# Tuning a helical minibinder against a bacterial UPF0235 protein

The starting design is a 72-residue minibinder that lays its second and third helices across the strands and neighboring loops of its target, the bacterial UPF0235 protein ENN18_04620.

Target: MFLQPSTDGVLLRVYVQPKASREGIAGYHGDALKIRLKAPPVEGEANAACIRFLASLFGLPQTNLSIKTGHKSRLKLIEMEGVSIEEIRKVIVAQPALSS

Starting binder: KREAIKRLKELFKDEPEFLFILQFYEELEEEEGEEEYKEDKIEALNLLYEAAEKFGGKHIKEAIELIEILKQ

Predicted complex (target, then binder):
């Protein structure tokens, strides 16, 4: 389970694969949503790219997303404010990479 | 540490936000090793303290003690 409603919004567990040729959702890594990013595996660049990608994917301002923990890890806990878990699920089910 | 995690899961079995954060902590420990990403692990434990205060009810004191065990 990579999504959970929280007091302030929705918690999202992601696994970041850096240095990808294309950005996108790439399935699952354990219980985390796997995403590919073009950014190099450098903390500030990978984290900024992660926030940008997710904000664009879900149609949210970047300031509504924060990394709660996992700043140095590929495994990250993201909080998204101003959105319901149902809105997030609608975007997720539309992703071809998550069809099984 | 495993007994502390087991007890925390029992105490918070009906609090899915707490369990989600605890699961993240567990996965971080398994994939990143104990010494690597110490700051991330501390951040996760702080989130667990906050969730324990919010959802722990009469179990807050026990929950905090169990989280302290994970910190070691």
């Amino acid at each position: 389970m990579f999504l959970q409603p929280s007091t302030d919004g929705v918690l999202l567990r992601v696994y970041v694969q850096p240095k990808a040729s294309r950005e996108g959702i790439a399935g699952y890594h354990g219980d985390a949503l796997k995403i590919r990013l073009k950014a190099p595996p450098v903390e500030g660049e990978a984290n900024a790219a992660c926030i940008r990608f997710l904000a664009s994917l879900f149609g949210l301002p970047q300031t509504n997303l924060s990394i709660k923990t996992g700043h140095k890890s590929r495994l990250k806990l993201i909080e998204m404010e101003g959105v319901s878990i149902e809105e997030i699920r609608k975007v997720i089910v539309a992703q071809p990479a998550l069809s099984s | 540490k495993r007994e502390a995690i087991k007890r925390l899961k029992e105490l918070f079995k009906d609090e899915p936000e707490f369990l989600f954060i605890l699961q993240f902590y567990e996965e971080l420990e398994e994939e990143e090793g104990e010494e690597e990403y110490k700051e991330d692990k501390i951040e996760a434990l702080n989130l667990l303290y906050e969730a324990a205060e919010k959802f722990g009810g009469k179990h807050i004191k026990e929950a905090i003690e169990l989280i302290e065990i994970l910190k070691q």

From helix 2, the binder's F20 and F24 rest against the target's strands. From helix 3, its D40 and E43 hydrogen bond to the target's stretch from T69 to S73. All structures and outcomes here come from computation and have not been checked by experiment. Each new design is compared with the template, the best design up to that point.

## F to G at position 20, F to M at position 24

The binder's F20 lies against the target's F2, L3, Q4, L11, R13 and L77, while F24 meets R13, T69 and L75 through L77. With both replaced, the modelled interaction gets much weaker, and the binder has no reliable placement. Losing both rings probably removes much of the buried surface, though the changes cannot be judged separately.

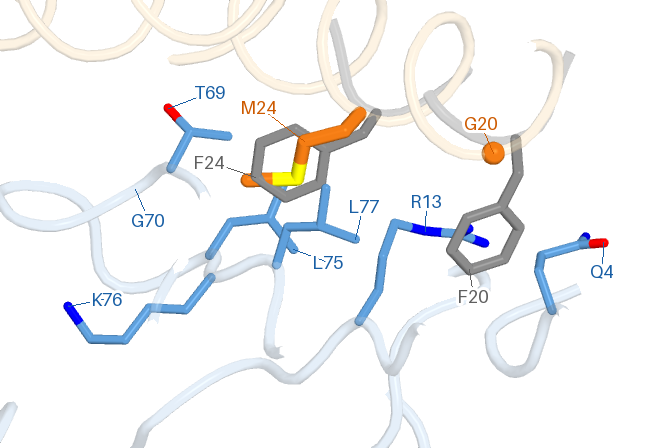
Binder changes F to G at position 20 and F to M at position 24 near target Q4, R13, T69 and L77, with old side chains gray, new ones orange and target residues blue. Throughout, dashed lines are the polar contacts of just the one model drawn; the description keeps to bonds found in a majority of the models.

## P to N at position 16, E to N at position 32

P16, in helix 2, touches the target's Q4, and the loop residue E32 hydrogen bonds to its S73. This design comes out ahead in the prediction and becomes the template. N16 only grazes Q4 and N32 has no lasting partner, but the binder's E17 gains a hydrogen bond to target T7. That may contribute, although neither change can take the credit alone.

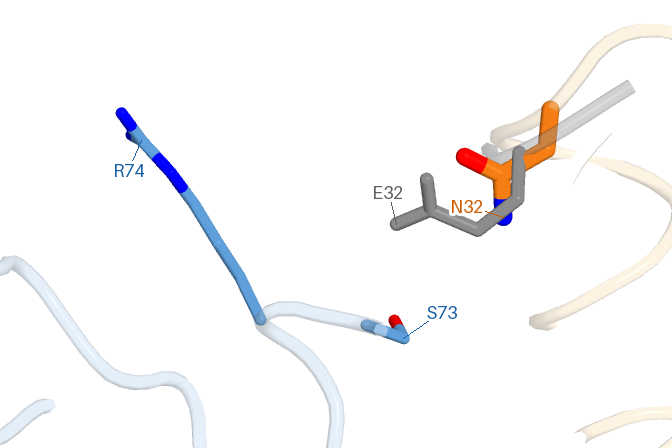
E to N at binder position 32, beside target S73 and R74.

## F to Y at position 24, D to E at position 40

F24 sits on the target's strands, and D40 hydrogen bonds to the backbone of its H71, K72 and S73. These conservative-looking changes are predicted to destabilize the complex severely, leaving its arrangement uncertain. The added hydroxyl may not fit, or the longer acid may overshoot the loop.

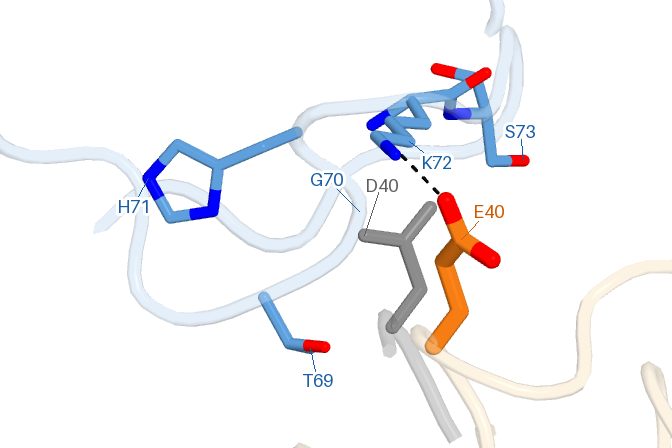
D to E at binder position 40, with target T69 through S73.

## E to R at position 17

E17, in helix 2, touches the target's S6 and hydrogen bonds to T7, including its backbone. Reversing the charge is expected to hurt badly. R17 still reaches S6 and bonds to T7, but the backbone bond is gone. A plausible reason is that a carboxylate can accept a hydrogen bond from a backbone NH, which arginine's side chain cannot.

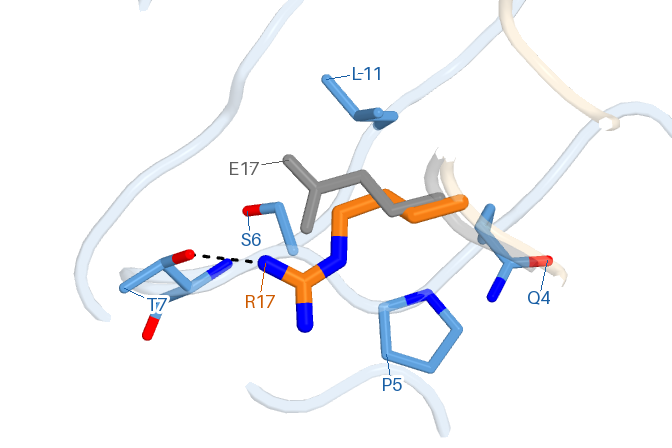
E to R at binder position 17, near target S6 and T7.

## F to A at position 24

This design removes only the ring that meets the target's R13, T69, L75, K76 and L77. It falls far behind in the prediction. A24 just brushes R13, and the binder's D40 and E43 lose their hydrogen bonds to T69, while new contacts form nearby. The ring seems both to fill space and to keep helix 3 seated.

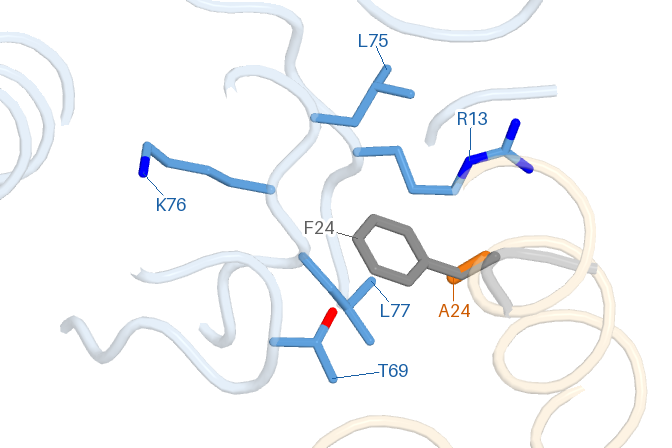
F to A at binder position 24, facing target R13, T69, L75 and L77.

## Q to L at position 23

In the template, Q23 of helix 2 hydrogen bonds to the target's R13 and D31. Leucine leaves the modelled interaction about the same, and the template stays. L23 cannot make those bonds and only skims R13, so they appear to be worth little, perhaps because water competes for them.

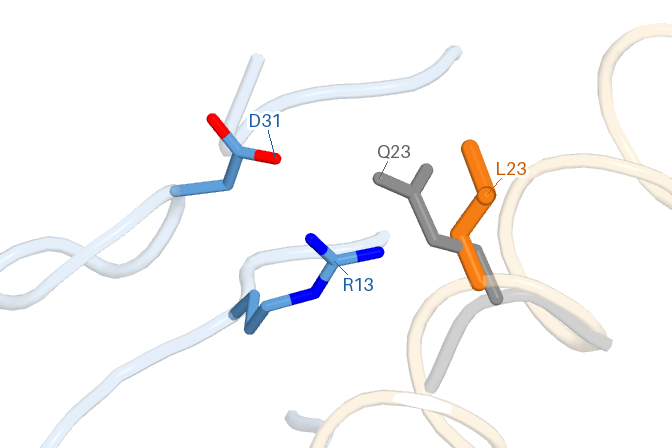
Q to L at binder position 23, beside target R13 and D31.

## F to S at position 20, F to Q at position 24

Both rings, which cover the target's L11, R13, L75 and L77, give way to polar side chains. The predicted interaction gets much weaker, with no dependable docking position. Serine and glutamine are probably poor partners for a leucine-rich surface.

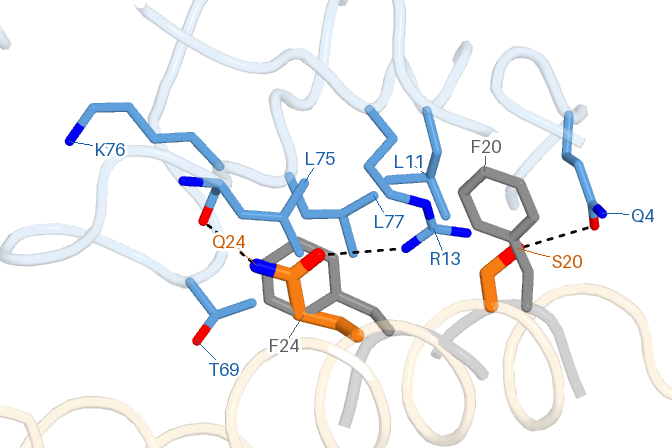
F to S at binder position 20 and F to Q at position 24, near target L11, R13, L75 and L77.

## F to W at position 20

A larger aromatic replaces the ring lying against the target's F2 through Q4, L11, R13 and L77. The change is predicted to destabilize the complex considerably. Yet W20 keeps those contacts, adds L12 and hydrogen bonds to the backbone of M1, while the binder's E17 loses a bond to T7. The extra bulk may strain the fit, but the contacts alone do not explain so large a drop.

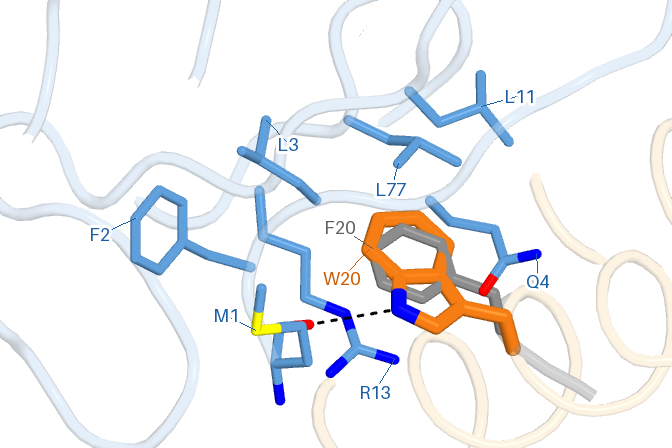
F to W at binder position 20, among target M1 through Q4, L11, R13 and L77.

## E to M at position 27

E27, in helix 2, forms a salt bridge with the target's R13 and leans on L75. With methionine, the modelled interaction gets stronger, and this design becomes the template. M27 rests against both R13 and L75. Its flexible, nonpolar chain likely suits the leucine and the hydrocarbon part of the arginine well enough to outweigh the lost charge pair.

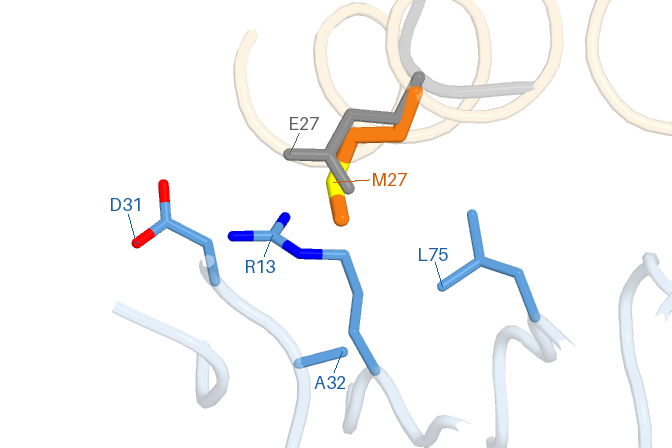
E to M at binder position 27, with target R13, D31, A32 and L75.

## D to T at position 40

D40 holds the backbone of the target's H71 through S73, and its own backbone bonds to T69. Threonine comes out behind in the prediction. T40 retains the T69 bond and touches G70 and S73, but the side-chain bonds to the loop disappear. A new bond from binder E43 to G70 apparently cannot make up for the missing carboxylate.

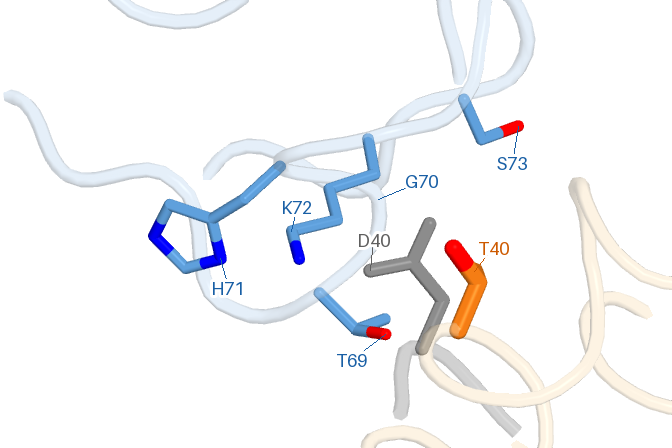
D to T at binder position 40, against target T69 through S73.

## N to S at position 16

N16 makes only glancing contact with the target's Q4. Serine is expected to make no real difference, and the template keeps asparagine. S16 hydrogen bonds to Q4 while the binder's E17 loses a bond to T7, possibly an even trade.

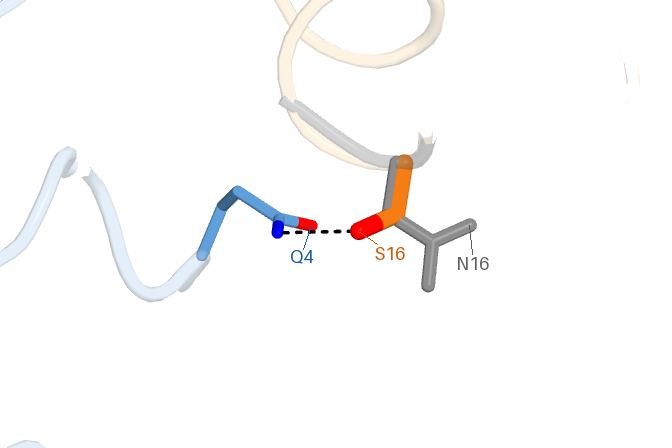
N to S at binder position 16, next to target Q4.

## F to V at position 20

The ring spanning the target's F2 through Q4, L11, R13 and L77 becomes a small, branched hydrophobe. This is expected to hurt a great deal. V20 reaches only Q4, L11 and L77, and the backbone bond to R13 is lost. Since tryptophan also falls behind, the site seems to need phenylalanine's particular size and shape.

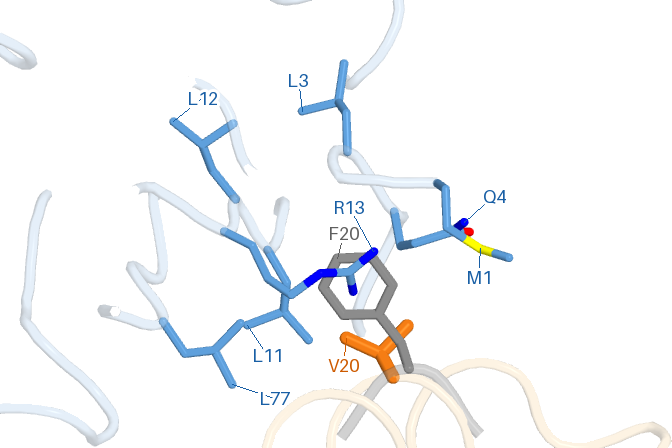
F to V at binder position 20, near target Q4, L11, R13 and L77.

## Y to G at position 37

Y37, in the loop before helix 3, lies against the target's K72 and S73. Glycine is predicted to stabilize the complex and is carried forward in the template. G37 makes no persistent contact with the target, so the contacts do not account for the gain. Glycine's backbone freedom may let the binder's loop settle more comfortably.

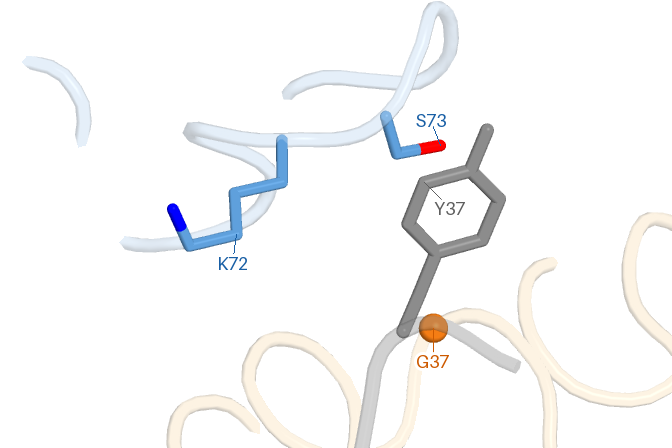
Y to G at binder position 37, beside target K72 and S73.

## D to K at position 40, E to D at position 43

D40 bonds to the backbone of the target's H71 through S73, and E43 to T69 and H71. The pair of changes makes the modelled interaction much weaker. K40 merely touches K72, and the shorter D43 keeps the H71 bond but loses the one to T69. Placing a positive charge beside K72 while giving up the loop bonds is a likely cause, though D43 may share the blame.

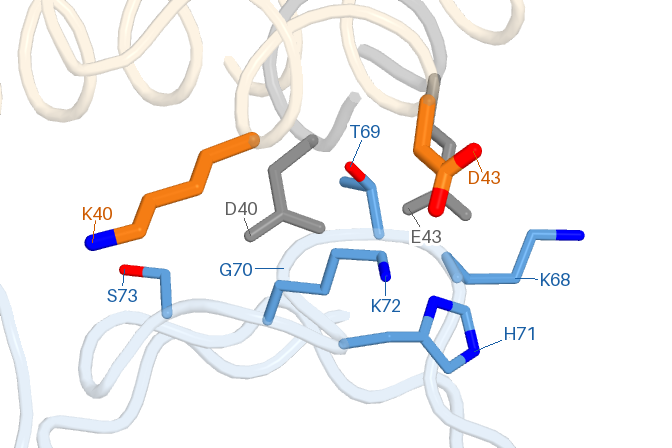
D to K at binder position 40 and E to D at position 43, with target K68 through S73.

## F to W at position 20, Q to K at position 23

F20 occupies the patch around the target's L11 and L77, and Q23 bonds to its R13 and D31. This design comes out behind in the prediction. W20 again reaches M1 and L12, K23 hardly meets R13 or D31, and the binder's E17 loses its bonds to T7. The drop is smaller than with tryptophan alone, but the template has changed too, so lysine cannot be credited.

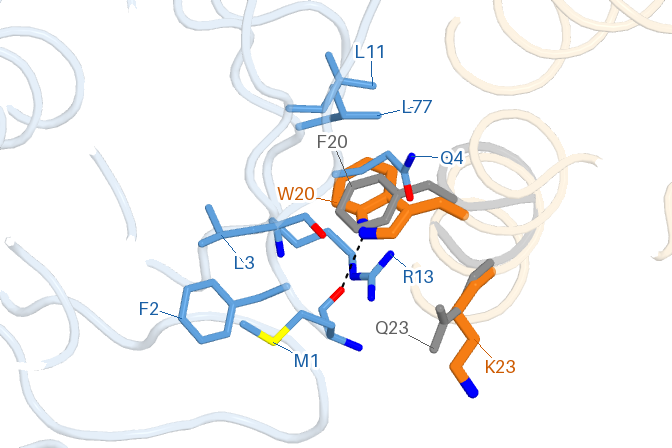
F to W at binder position 20 and Q to K at position 23, near target M1, L11, R13 and L77.

## L to I at position 47

L47, in helix 3, rests on the target's K68 and T69. Isoleucine comes out level in the prediction and is not kept. It touches the same residues, and the binder's I21 picks up a contact with target L11. Either hydrophobic shape seems adequate here.

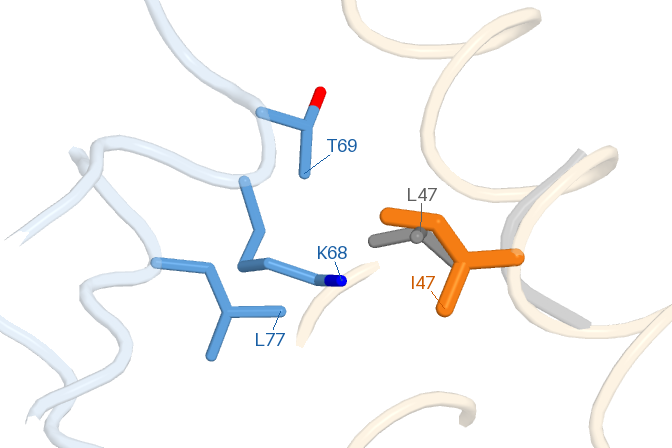
L to I at binder position 47, with target K68, T69 and L77.

## N to K at position 16

N16 sits at the rim, scarcely reaching the target's Q4. With lysine, the modelled interaction is essentially unchanged, and the template stands. K16 is just as loosely engaged, which suggests that this position tolerates varied polar side chains.

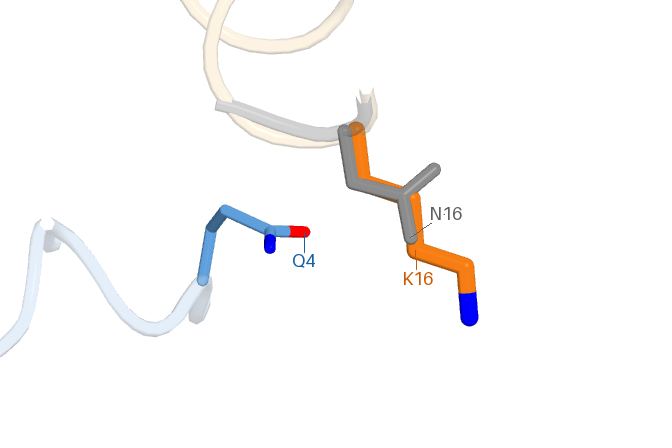
N to K at binder position 16, near target Q4.

## F to L at position 24

Leucine keeps a hydrophobe where F24 meets the target's R13, T69 and L75 through L77. The change is predicted to destabilize the complex sharply, and no trustworthy binding arrangement emerges. Taken with the alanine result, this suggests that the site needs the reach and flat face of the ring.

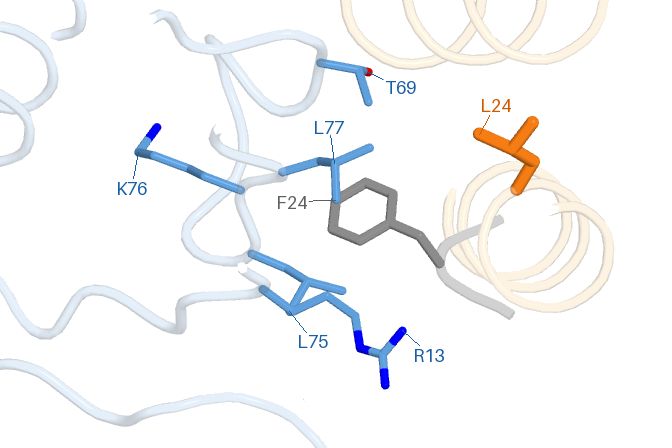
F to L at binder position 24, overlaid on the template's pose with target R13, T69 and L75 through L77.

## K to R at position 54

K54, in helix 3, has only a faint contact with the target's T7 in the template. Arginine is expected to neither help nor hurt, so lysine stays. R54 lies against T7 and hydrogen bonds to it, but a bond at the edge of the interface probably adds little.

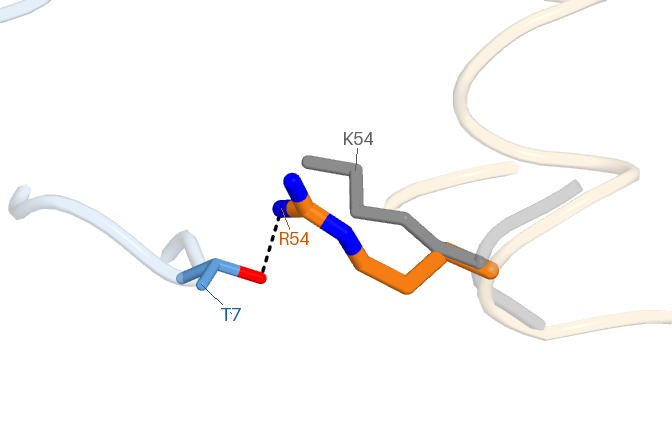
K to R at binder position 54, beside target T7.

## The resulting binder

The best design carries P to N at position 16, E to M at position 27, E to N at position 32 and Y to G at position 37. It comes out far ahead of the starting design in the prediction, with a confidently modelled interface.

Final binder: KREAIKRLKELFKDENEFLFILQFYEMLEEENGEEEGKEDKIEALNLLYEAAEKFGGKHIKEAIELIEILKQ

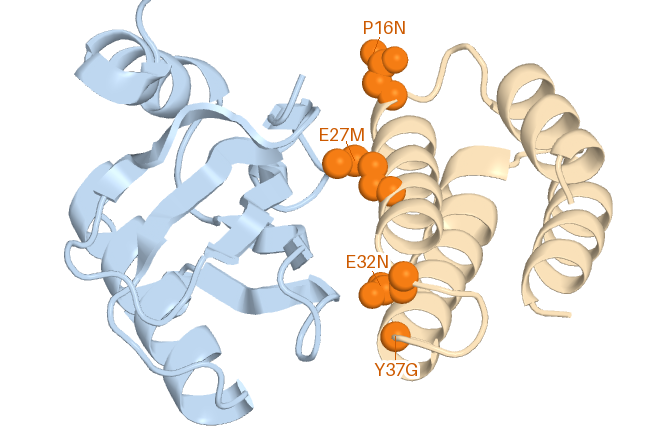
The whole final complex, with the target pale blue, the binder pale orange and side chains that differ from the start as orange spheres.

## What this target wants from a binder

The predictions favor phenylalanine at binder positions 20 and 24, covering the target's L11, R13, L75 and L77. Smaller replacements fall far behind at both, and tryptophan does not improve on F20 despite touching more. Beside them, methionine is preferred to glutamate at position 27, against the target's R13 and L75.

Around that center, the predictions favor acids that bond to the target's backbone: E17 at T7, and D40 at the loop from H71 to S73. E43 supports this region through T69 and H71, though it is never changed alone. Glycine is preferred to tyrosine at binder position 37, while positions 16, 23, 47 and 54 tolerate the single changes tried.

The main things to avoid, by these predictions, are resizing either ring, giving up the carboxylates at positions 17 and 40, and assuming that an added contact means a better design.